Shaping a minibinder against the acetylase RimI

A methionine lies among the strands of this binding site, a flexible, nonpolar side chain in the company of arginines and acidic residues. It belongs to the target, the ribosomal protein S18 acetylase RimI from Paenibacillus, and the partner considered here is a minibinder of 63 residues. Every structure and every effect on binding below is a computed prediction, plausible perhaps, but not measured.

Target sequence: MIRLRRPALDDEAIIQLVKRELLPHSHLTASHEQLLKEIPERLKVGPTYVAVDRHNRAIGFVHVYVREGTLIIDMLAVAQDSQHRGIGRQLMRKAEQYGKYKRCAQARMMVDYGNVQAERFYERRGYRFIRFVPAVVCHEMGKKL

Starting binder sequence: MRIVRETYPFRKDGREYPLRVTYRNRDGRTAIEVEVPSDLHLTRPDAFIILFPAEARARELFP

In silico complex, binder last:
């Protein structure tokens, strides 16, 4: 089931998902502890949808915001033991629905360089490579909505 | 190949950084490169703050 984030209930699980599933791919030199500390504030700029198990525990999430008519898919993570069950696709559908509700013309995201599995995941959903962004060591990808 | 270099003033944490943006146009495609000083640590959202105006500028330079 996909629902809106409840901060008091979900934020610890979201931070653990970032730590386990996103940070290992990161090329950033900043402290991982500092990056994790900033997650609650980062989540305030747009909606976060959570995928929950039968016990209402967050096993995946997507965080998005809008900038200049573009949906930015800021973070997407699914717990490793729950991957390949269509959860990422469901979260992406919810994110794109929000983008369409906000009248966004396109969606964009950054994928850490070398994360071939994430790149293939987005490609299967119609996202295409735009450019390499050296400053953050990412491939920028996008799709028209 | 046509090359244009411009300075983009980027503000972060109360400081202004004059970022050098290089536009390279070849065969109808424009590559955008941003030179970032070593003491400036960009986040992914910062990258979009820089790249969206740069894309608009590229369309003005090479319509």
């Amino acid at each position: 089931m996909i629902r809106l984030r409840r901060p008091a209930l979900d934020d610890e699980a979201i931070i653990q998902l970032v730590k386990r599933e996103l940070l290992p791919h990161s090329h950033l030199t900043a402290s991982h502890e500092q990056l994790l500390k900033e997650i609650p504030e980062r989540l305030k700029v747009g909606p976060t949808y959570v995928a929950v198990d039968r016990h209402n525990r967050a096993i995946g999430f997507v965080h998005v915001y809008v900038r200049e008519g573009t949906l930015i898919i800021d973070m997407l993570a699914v717990a490793q033991d729950s991957q390949h069950r269509g959860i990422g696709r469901q979260l992406m559908r919810k994110a794109e629905q929000y983008g369409k509700y906000k009248r966004c013309a396109q969606a964009r995201m950054m994928v850490d360089y070398g994360n071939v599995q994430a790149e293939r995941f987005y490609e299967r959903r119609g996202y295409r490579f735009i450019r390499f962004v050296p400053a953050v060591v990412c491939h920028e990808m996008g799709k028209k909505l | 190949m046509r090359i244009v270099r411009e300075t983009y003033p980027f503000r972060k944490d109360g400081r202004e950084y004059p970022l050098r943006v290089t536009y390279r146009n070849r065969d109808g495609r424009t590559a955008i490169e941003v030179e970032v000083p070593s003491d400036l640590h960009l986040t992914r959202p910062d990258a979009f703050i820089i790249l969206f105006p740069a894309e608009a500028r590229a369309r003005e330079l090479f319509p």

In the starting model, the binder meets the target mainly through its first helix. Binder Arg44 lies against the target's Met110 and Cys138, hydrogen bonds to the Met110 backbone and forms a salt bridge with target Asp112. A turn along the helix, Phe48 settles among target Ile72, Arg108, Met109, Met110 and Glu140. Binder Ile49 and Phe52 both lean on target Arg67, and binder Glu55 pairs with target Arg108 and Arg131. The binder's Leu42, Ala47 and Leu51 touch the target's Ala135, Val136 and Val133, respectively.

All mutations are in the binder. Each design is made from, and compared with, the parent sequence, meaning the best one found up to that point.

The first design carries p.Asn25Tyr + p.Pro45Glu, and the predicted effect is positive. Position 25, on the binder's second strand, has no lasting contact with the target before or after. In the helix, Pro45 grazes target Arg42, Tyr65 and Asp74, whereas Glu45 grazes only Tyr65. These contacts do not explain the gain, and this design alone cannot apportion it. Both mutations enter the parent sequence.

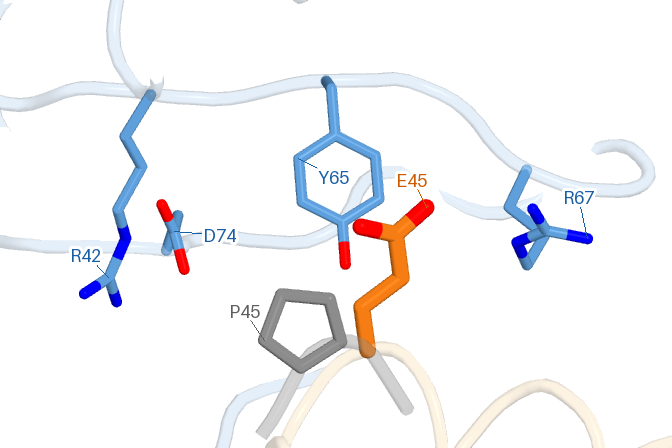
Close-up of p.Pro45Glu, with the old side chain in gray, the new one in orange, and target Arg42, Tyr65, Arg67 and Asp74 in blue. Throughout, dashed lines are the polar contacts of just the one model drawn; the text follows the consensus of the predictions, so the two can differ.

The mutation p.Leu51Phe is computed to be strongly unfavorable. In the parent sequence, Leu51 extends from the helix to rest on target Arg131 and Val133. With phenylalanine there, the binder can no longer be placed on the target with confidence. Both side chains are hydrophobic, so the likely difficulty is shape: a broad, rigid ring may not fit where leucine does.

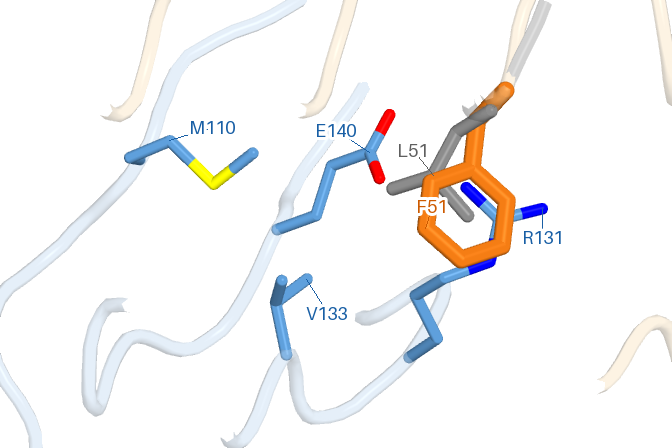
The site of p.Leu51Phe, with target Met110, Arg131, Val133 and Glu140.

For p.Ile49Thr, the predicted effect is negative. Ile49 lies against target Arg67, and threonine exchanges that packing for a hydrogen bond to the same residue. Arginine offers a hydrocarbon stalk as well as a charged tip, and a surface hydrogen bond must compete with water. The new bond probably repays less than the lost nonpolar contact provides.

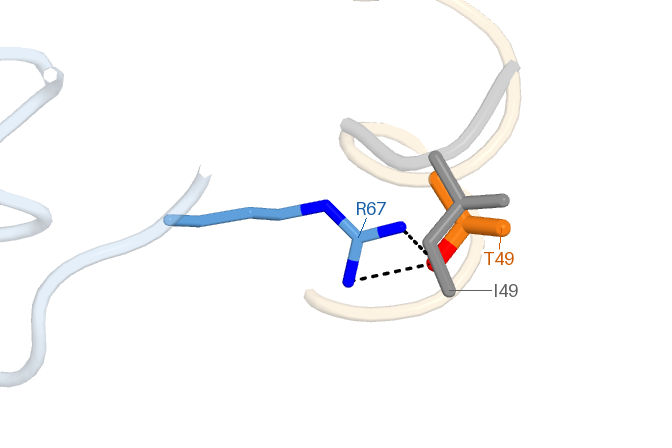
The mutation p.Ile49Thr beside target Arg67.

With p.Arg44Tyr, the predicted effect is about neutral. Tyrosine gives up arginine's salt bridge to target Asp112 and its bond to the Met110 backbone, but hydrogen bonds to Asp112, stays against target Met110, Val136 and Cys138, and reaches Leu28. Elsewhere, binder His41 gains packing and a hydrogen bond with target Thr29, and binder Val36 meets target Ala135. Gains and losses appear to cancel, and the parent sequence keeps Arg44.

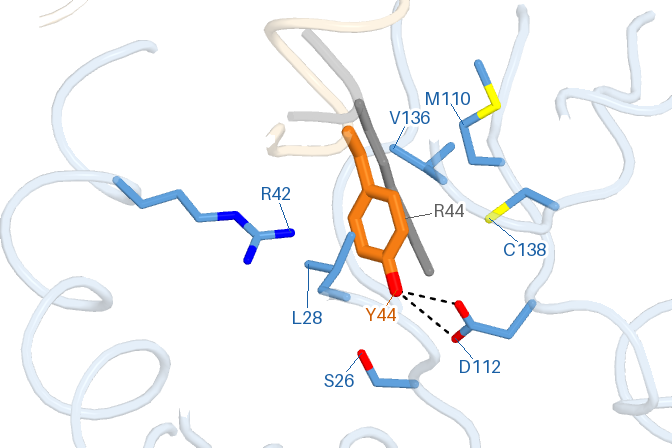
The mutation p.Arg44Tyr among target residues including Leu28, Met110, Asp112, Val136 and Cys138.

The combination p.Arg44Trp + p.Glu45Met is computed to be strongly unfavorable. No reliable complex emerges, so there are no new contacts to inspect. Tryptophan is bulky and cannot replace the salt bridge to target Asp112, while methionine removes a polar group near target Tyr65. Either change could contribute to the loss.

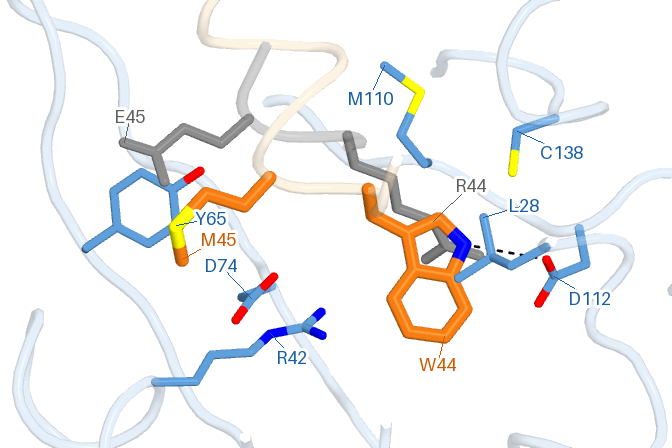
The pair p.Arg44Trp + p.Glu45Met, with target residues including Tyr65, Met110, Asp112 and Cys138.

The design with p.Glu45Gln is computed to be essentially neutral. Glutamine sits more fully against target Tyr65 than glutamate does, and binder Ala47 gains contact with target Val136, while binder Glu55 loses its packing on target Arg131. Since an amide serves about as well as a carboxylate, negative charge seems unnecessary at position 45. Glu45 stays in the parent sequence.

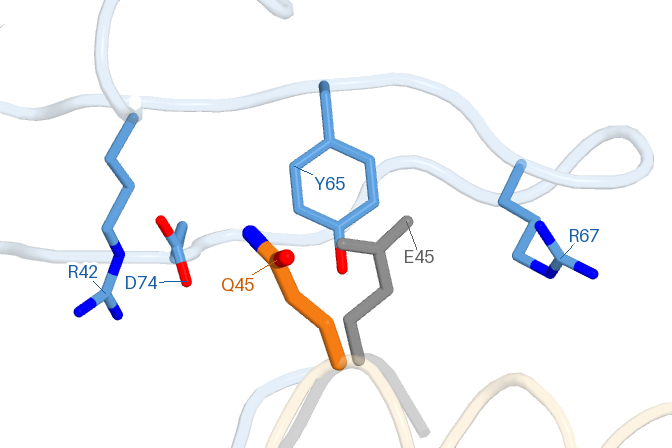
Close-up of p.Glu45Gln with target Arg42, Tyr65, Arg67 and Asp74.

The predicted effect of p.Ile49Tyr is negative. Tyrosine rests on target Arg67, as isoleucine does, so the contacts alone do not account for the difference. Aromatic rings often stack well on arginine, but that requires a suitable angle, which this helix position may not offer.

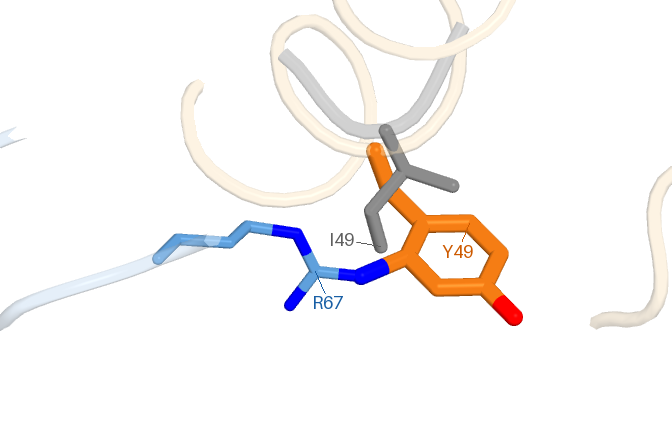
Target Arg67 and the binder mutation p.Ile49Tyr.

Together, p.Glu45Lys + p.Ile49Pro are computed to be unfavorable. Lys45 comes to lie against target Arg42, and Pro49 only brushes target Tyr65 and Arg67, giving up isoleucine's closer contact with the arginine. New packing of binder Ala47 on target Met110 and Val136 does not compensate. Proline lacks the backbone amide hydrogen needed within a helix, and lysine brings a positive charge toward another, so both mutations are plausible causes.

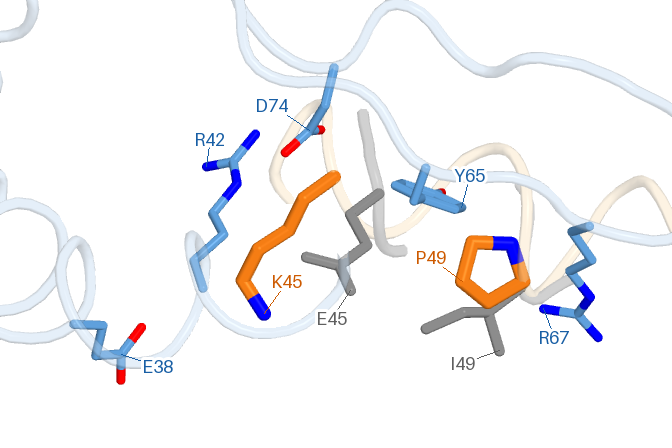
The pair p.Glu45Lys + p.Ile49Pro, with the old binder superimposed on the new pose, near target Glu38, Arg42, Tyr65, Arg67 and Asp74.

The mutation p.Glu45Pro restores the starting residue, and its predicted effect is negative. Proline skims target Tyr65 and Asp74, and binder Ala47 gains contact with target Val136, none of which explains a loss. Because binder Tyr25 remains, however, this comparison isolates position 45 and shows that glutamate is preferred to proline in its own right. Glutamine does about as well as glutamate, so the advantage may lie in a flexible polar side chain or a less constrained backbone.

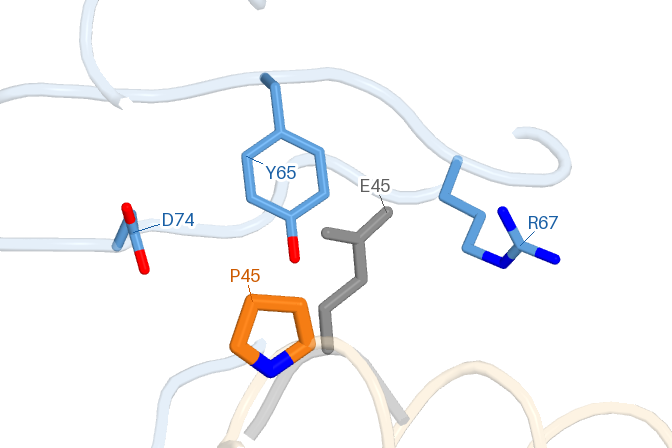
The site of p.Glu45Pro, with target Tyr65, Arg67 and Asp74.

For p.Val36Phe + p.Phe48Ile, the predicted effect is strongly negative. In the parent sequence, the loop residue Val36 just reaches target Ala135, while Phe48 spreads across the target's strands from Ile72 through Met110 to Glu140. The variant has no dependable placement. Isoleucine probably cannot cover the surface that the ring covers, but the added bulk at position 36 may also be responsible.

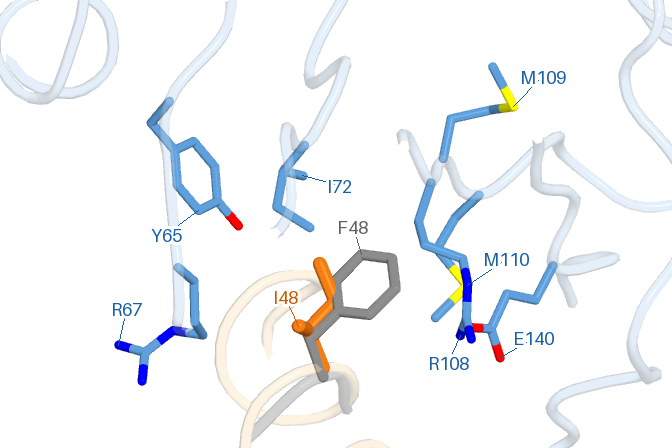
The mutation p.Phe48Ile, with the variant overlaid on the earlier design's pose, among target residues including Ile72, Arg108, Met110 and Glu140.

On its own, p.Val36Met is computed to be strongly unfavorable. Methionine turns a glancing contact with target Ala135 into real packing, while binder Glu55 stops packing against target Arg131. These small shifts hardly explain so large a loss; perhaps the longer side chain disturbs the binder's own loop. The sensitivity of position 36 is also a reason not to blame the preceding result on position 48 alone.

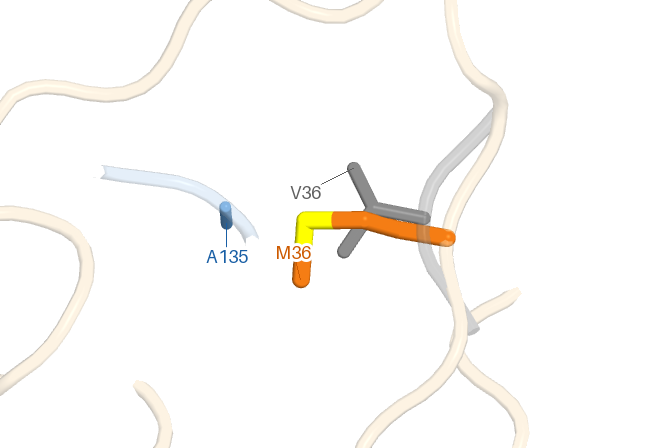
The mutation p.Val36Met beside target Ala135.

The design p.Leu42Val + p.Phe48Ile has a strongly negative predicted effect. Leu42, in the loop before the binder's helix, rests on target Ala135 in the parent sequence, but the variant yields no trustworthy arrangement of the two proteins. Both replacements remain hydrophobic while becoming smaller and branching nearer the backbone. The two designs containing Ile48 fare alike, which suggests that the ring matters, although neither tests it separately.

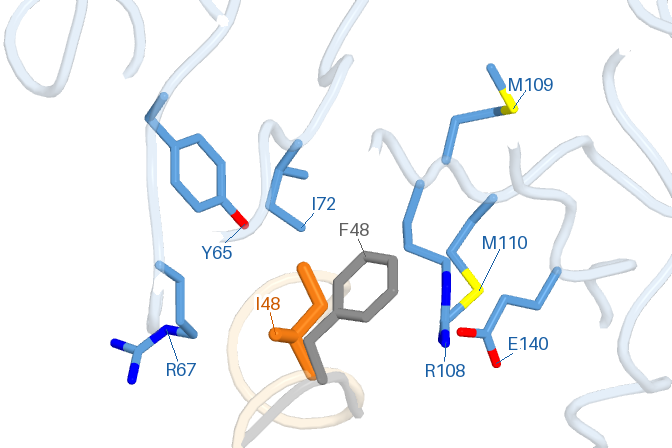
Target Ile72, Arg108, Met109, Met110 and Glu140 around p.Phe48Ile, with the variant superimposed on the earlier design's pose.

The mutation p.Arg44Lys is computed to be favorable. Lysine keeps the salt bridge to target Asp112 and the packing on Met110 and Cys138, but drops the backbone hydrogen bond and the contact with target Val136. Binder Ala47 now meets that valine, while binder Leu51 and Glu55 cease to pack on target Arg131. A longer list of contacts is evidently not always better. Lysine's compact charged tip may simply reach the aspartate with less crowding, and Lys44 joins the parent sequence.

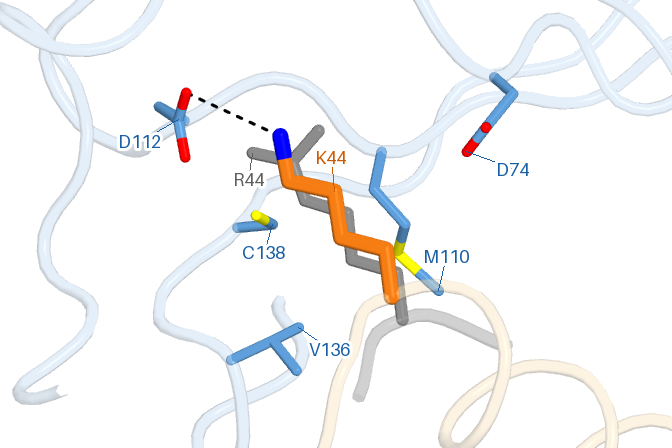
Close-up of p.Arg44Lys with target Asp74, Met110, Asp112, Val136 and Cys138.

With p.Leu42Glu, the predicted effect is strongly negative. Leu42 now makes only light contact with target Leu28, Ala135 and Val136, yet replacing it leaves the binder's position uncertain. Those neighbors are all nonpolar, so a carboxylate might lose water there without finding a partner. Leucine may also support the shape of its own loop.

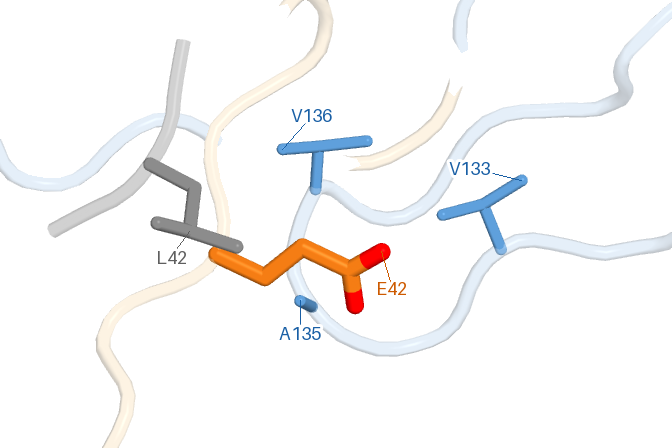
The site of p.Leu42Glu, with target Val133, Ala135 and Val136.

The design carrying p.Phe52Glu is computed to be unfavorable. The Phe52 ring lies across target Arg67, Thr70, Ile72 and Arg108. Glutamate instead rests on target Arg67 and Glu68, forming a salt bridge with the first but approaching the like charge of the second. Binder Leu51 and Glu55 also regain their packing on target Arg131. Repulsion and the loss of nonpolar character probably outweigh these gains.

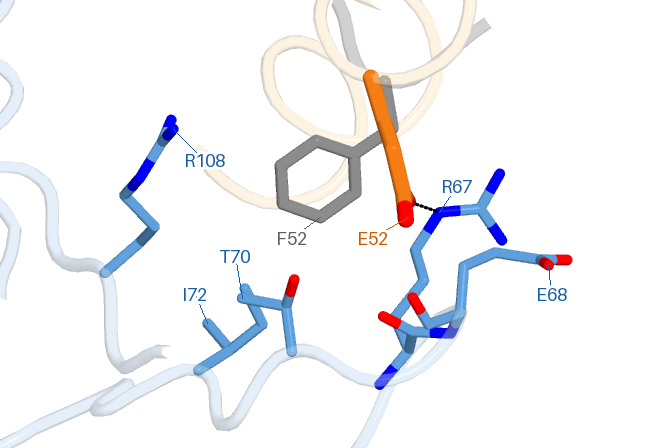
The mutation p.Phe52Glu among target Arg67, Glu68, Thr70, Ile72 and Arg108.

The mutation p.Ile49Phe has a negative predicted effect. Old and new side chains both lie against target Arg67, so the contacts again offer no explanation. Since phenylalanine falls short as tyrosine does, the tyrosine hydroxyl is unlikely to be the main problem. Taken with threonine, these variants suggest that the position suits an aliphatic side chain of moderate size.

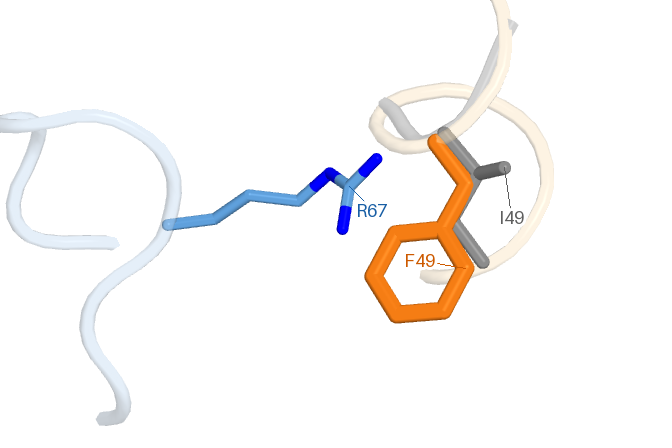
Close-up of p.Ile49Phe with target Arg67.

The pair p.Lys44His + p.Leu51Met is computed to be strongly unfavorable, and the complex cannot be modelled with confidence. Histidine is shorter than lysine and mostly uncharged at neutral pH, making it a doubtful partner for target Asp112. Methionine puts a more flexible chain where leucine meets target Val133. The separate costs of the two mutations remain unknown.

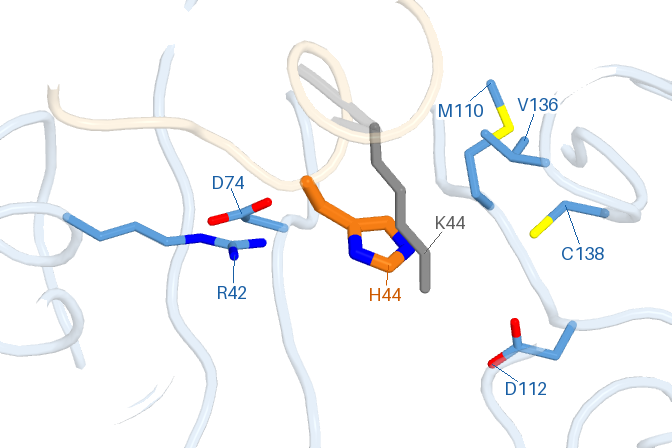
The site of p.Lys44His, with target residues including Met110, Asp112, Val136 and Cys138.

For p.Phe52Leu, the predicted effect is positive. Leucine keeps the contact with target Arg67 and releases Thr70, Ile72 and Arg108, while the neighboring binder residue Pro53 comes to rest on target Glu68. The smaller side chain may let this part of the helix settle more comfortably, and unlike glutamate it does so without adding a charge. Leu52 is carried into the parent sequence.

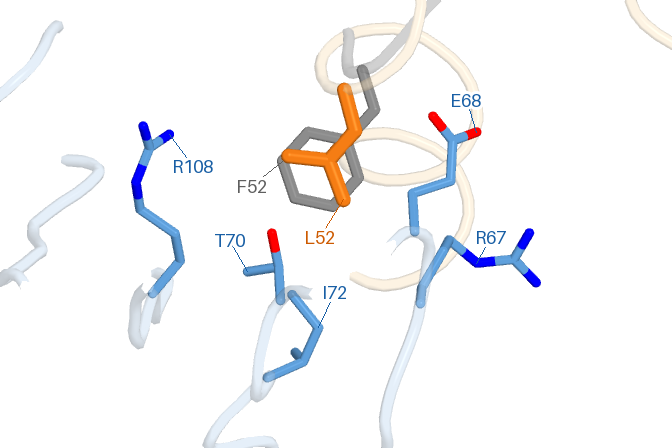
Close-up of p.Phe52Leu with target Arg67, Glu68, Thr70, Ile72 and Arg108.

The predicted effect of p.Lys44Ala is strongly negative. Alanine still touches target Met110 but loses both the packing on Cys138 and the salt bridge to Asp112. Lysine, arginine and tyrosine all span that nonpolar surface and deliver a polar group to the aspartate. The position therefore seems to need length together with a charged or hydrogen-bonding tip.

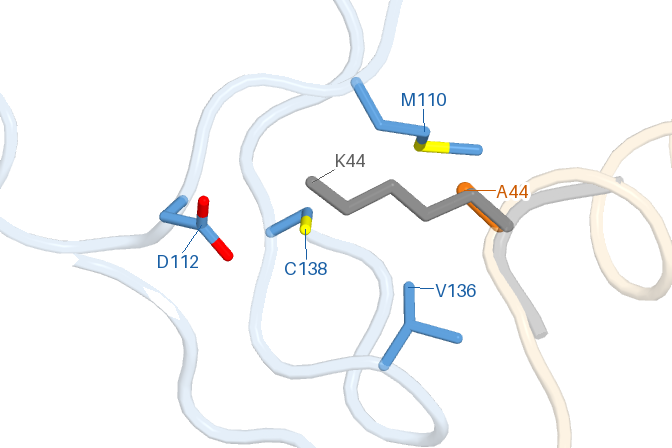
The mutation p.Lys44Ala beside target Met110, Asp112, Val136 and Cys138.

The best design overall carries p.Asn25Tyr + p.Arg44Lys + p.Pro45Glu + p.Phe52Leu. It is computed to be far more favorable than the starting binder, and its interface is predicted with confidence.

Final binder sequence: MRIVRETYPFRKDGREYPLRVTYRYRDGRTAIEVEVPSDLHLTKEDAFIILLPAEARARELFP

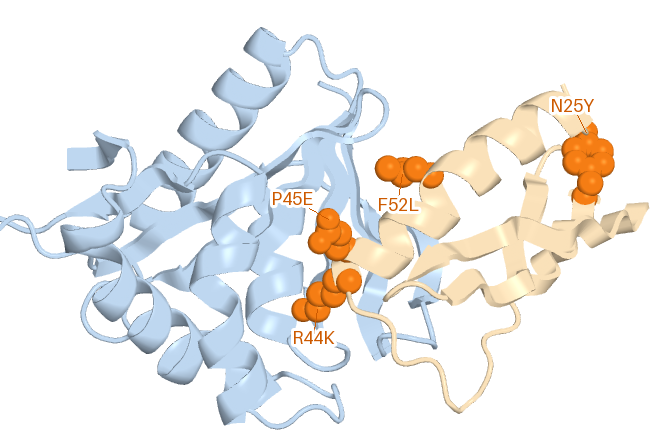
The whole final complex, with the target in pale blue, the binder in pale orange and the side chains that differ from the start as orange spheres.

Against this target, the predictions favor a helix that presents binder positions 44, 48, 49, 51, 52, 53 and 55. Position 44 needs a long side chain that crosses target Met110 and Cys138 to reach Asp112, with lysine the best of those tried. Binder Phe48 covers the patch around target Ile72 and Met110 and is worth keeping, although it is never changed alone. Aliphatic residues are preferred around it: Ile49 and Leu52 against target Arg67, and Leu51 against target Val133. Binder Pro53 meets target Glu68, and binder Glu55 pairs with target Arg108 and Arg131, but alternatives to these two are untested. At the edge of the interface, binder position 45 does better with glutamate or glutamine than with proline.

In the binder, the predictions disfavor alanine at 44, aromatic rings at 49 or 51, threonine at 49, glutamate at 42 or 52, and methionine at 36. They favor leaving the loop residues Val36 and Leu42 in place, however light their contacts, and keeping well-fitted nonpolar side chains against target Arg67 over trading them for a hydrogen bond or salt bridge.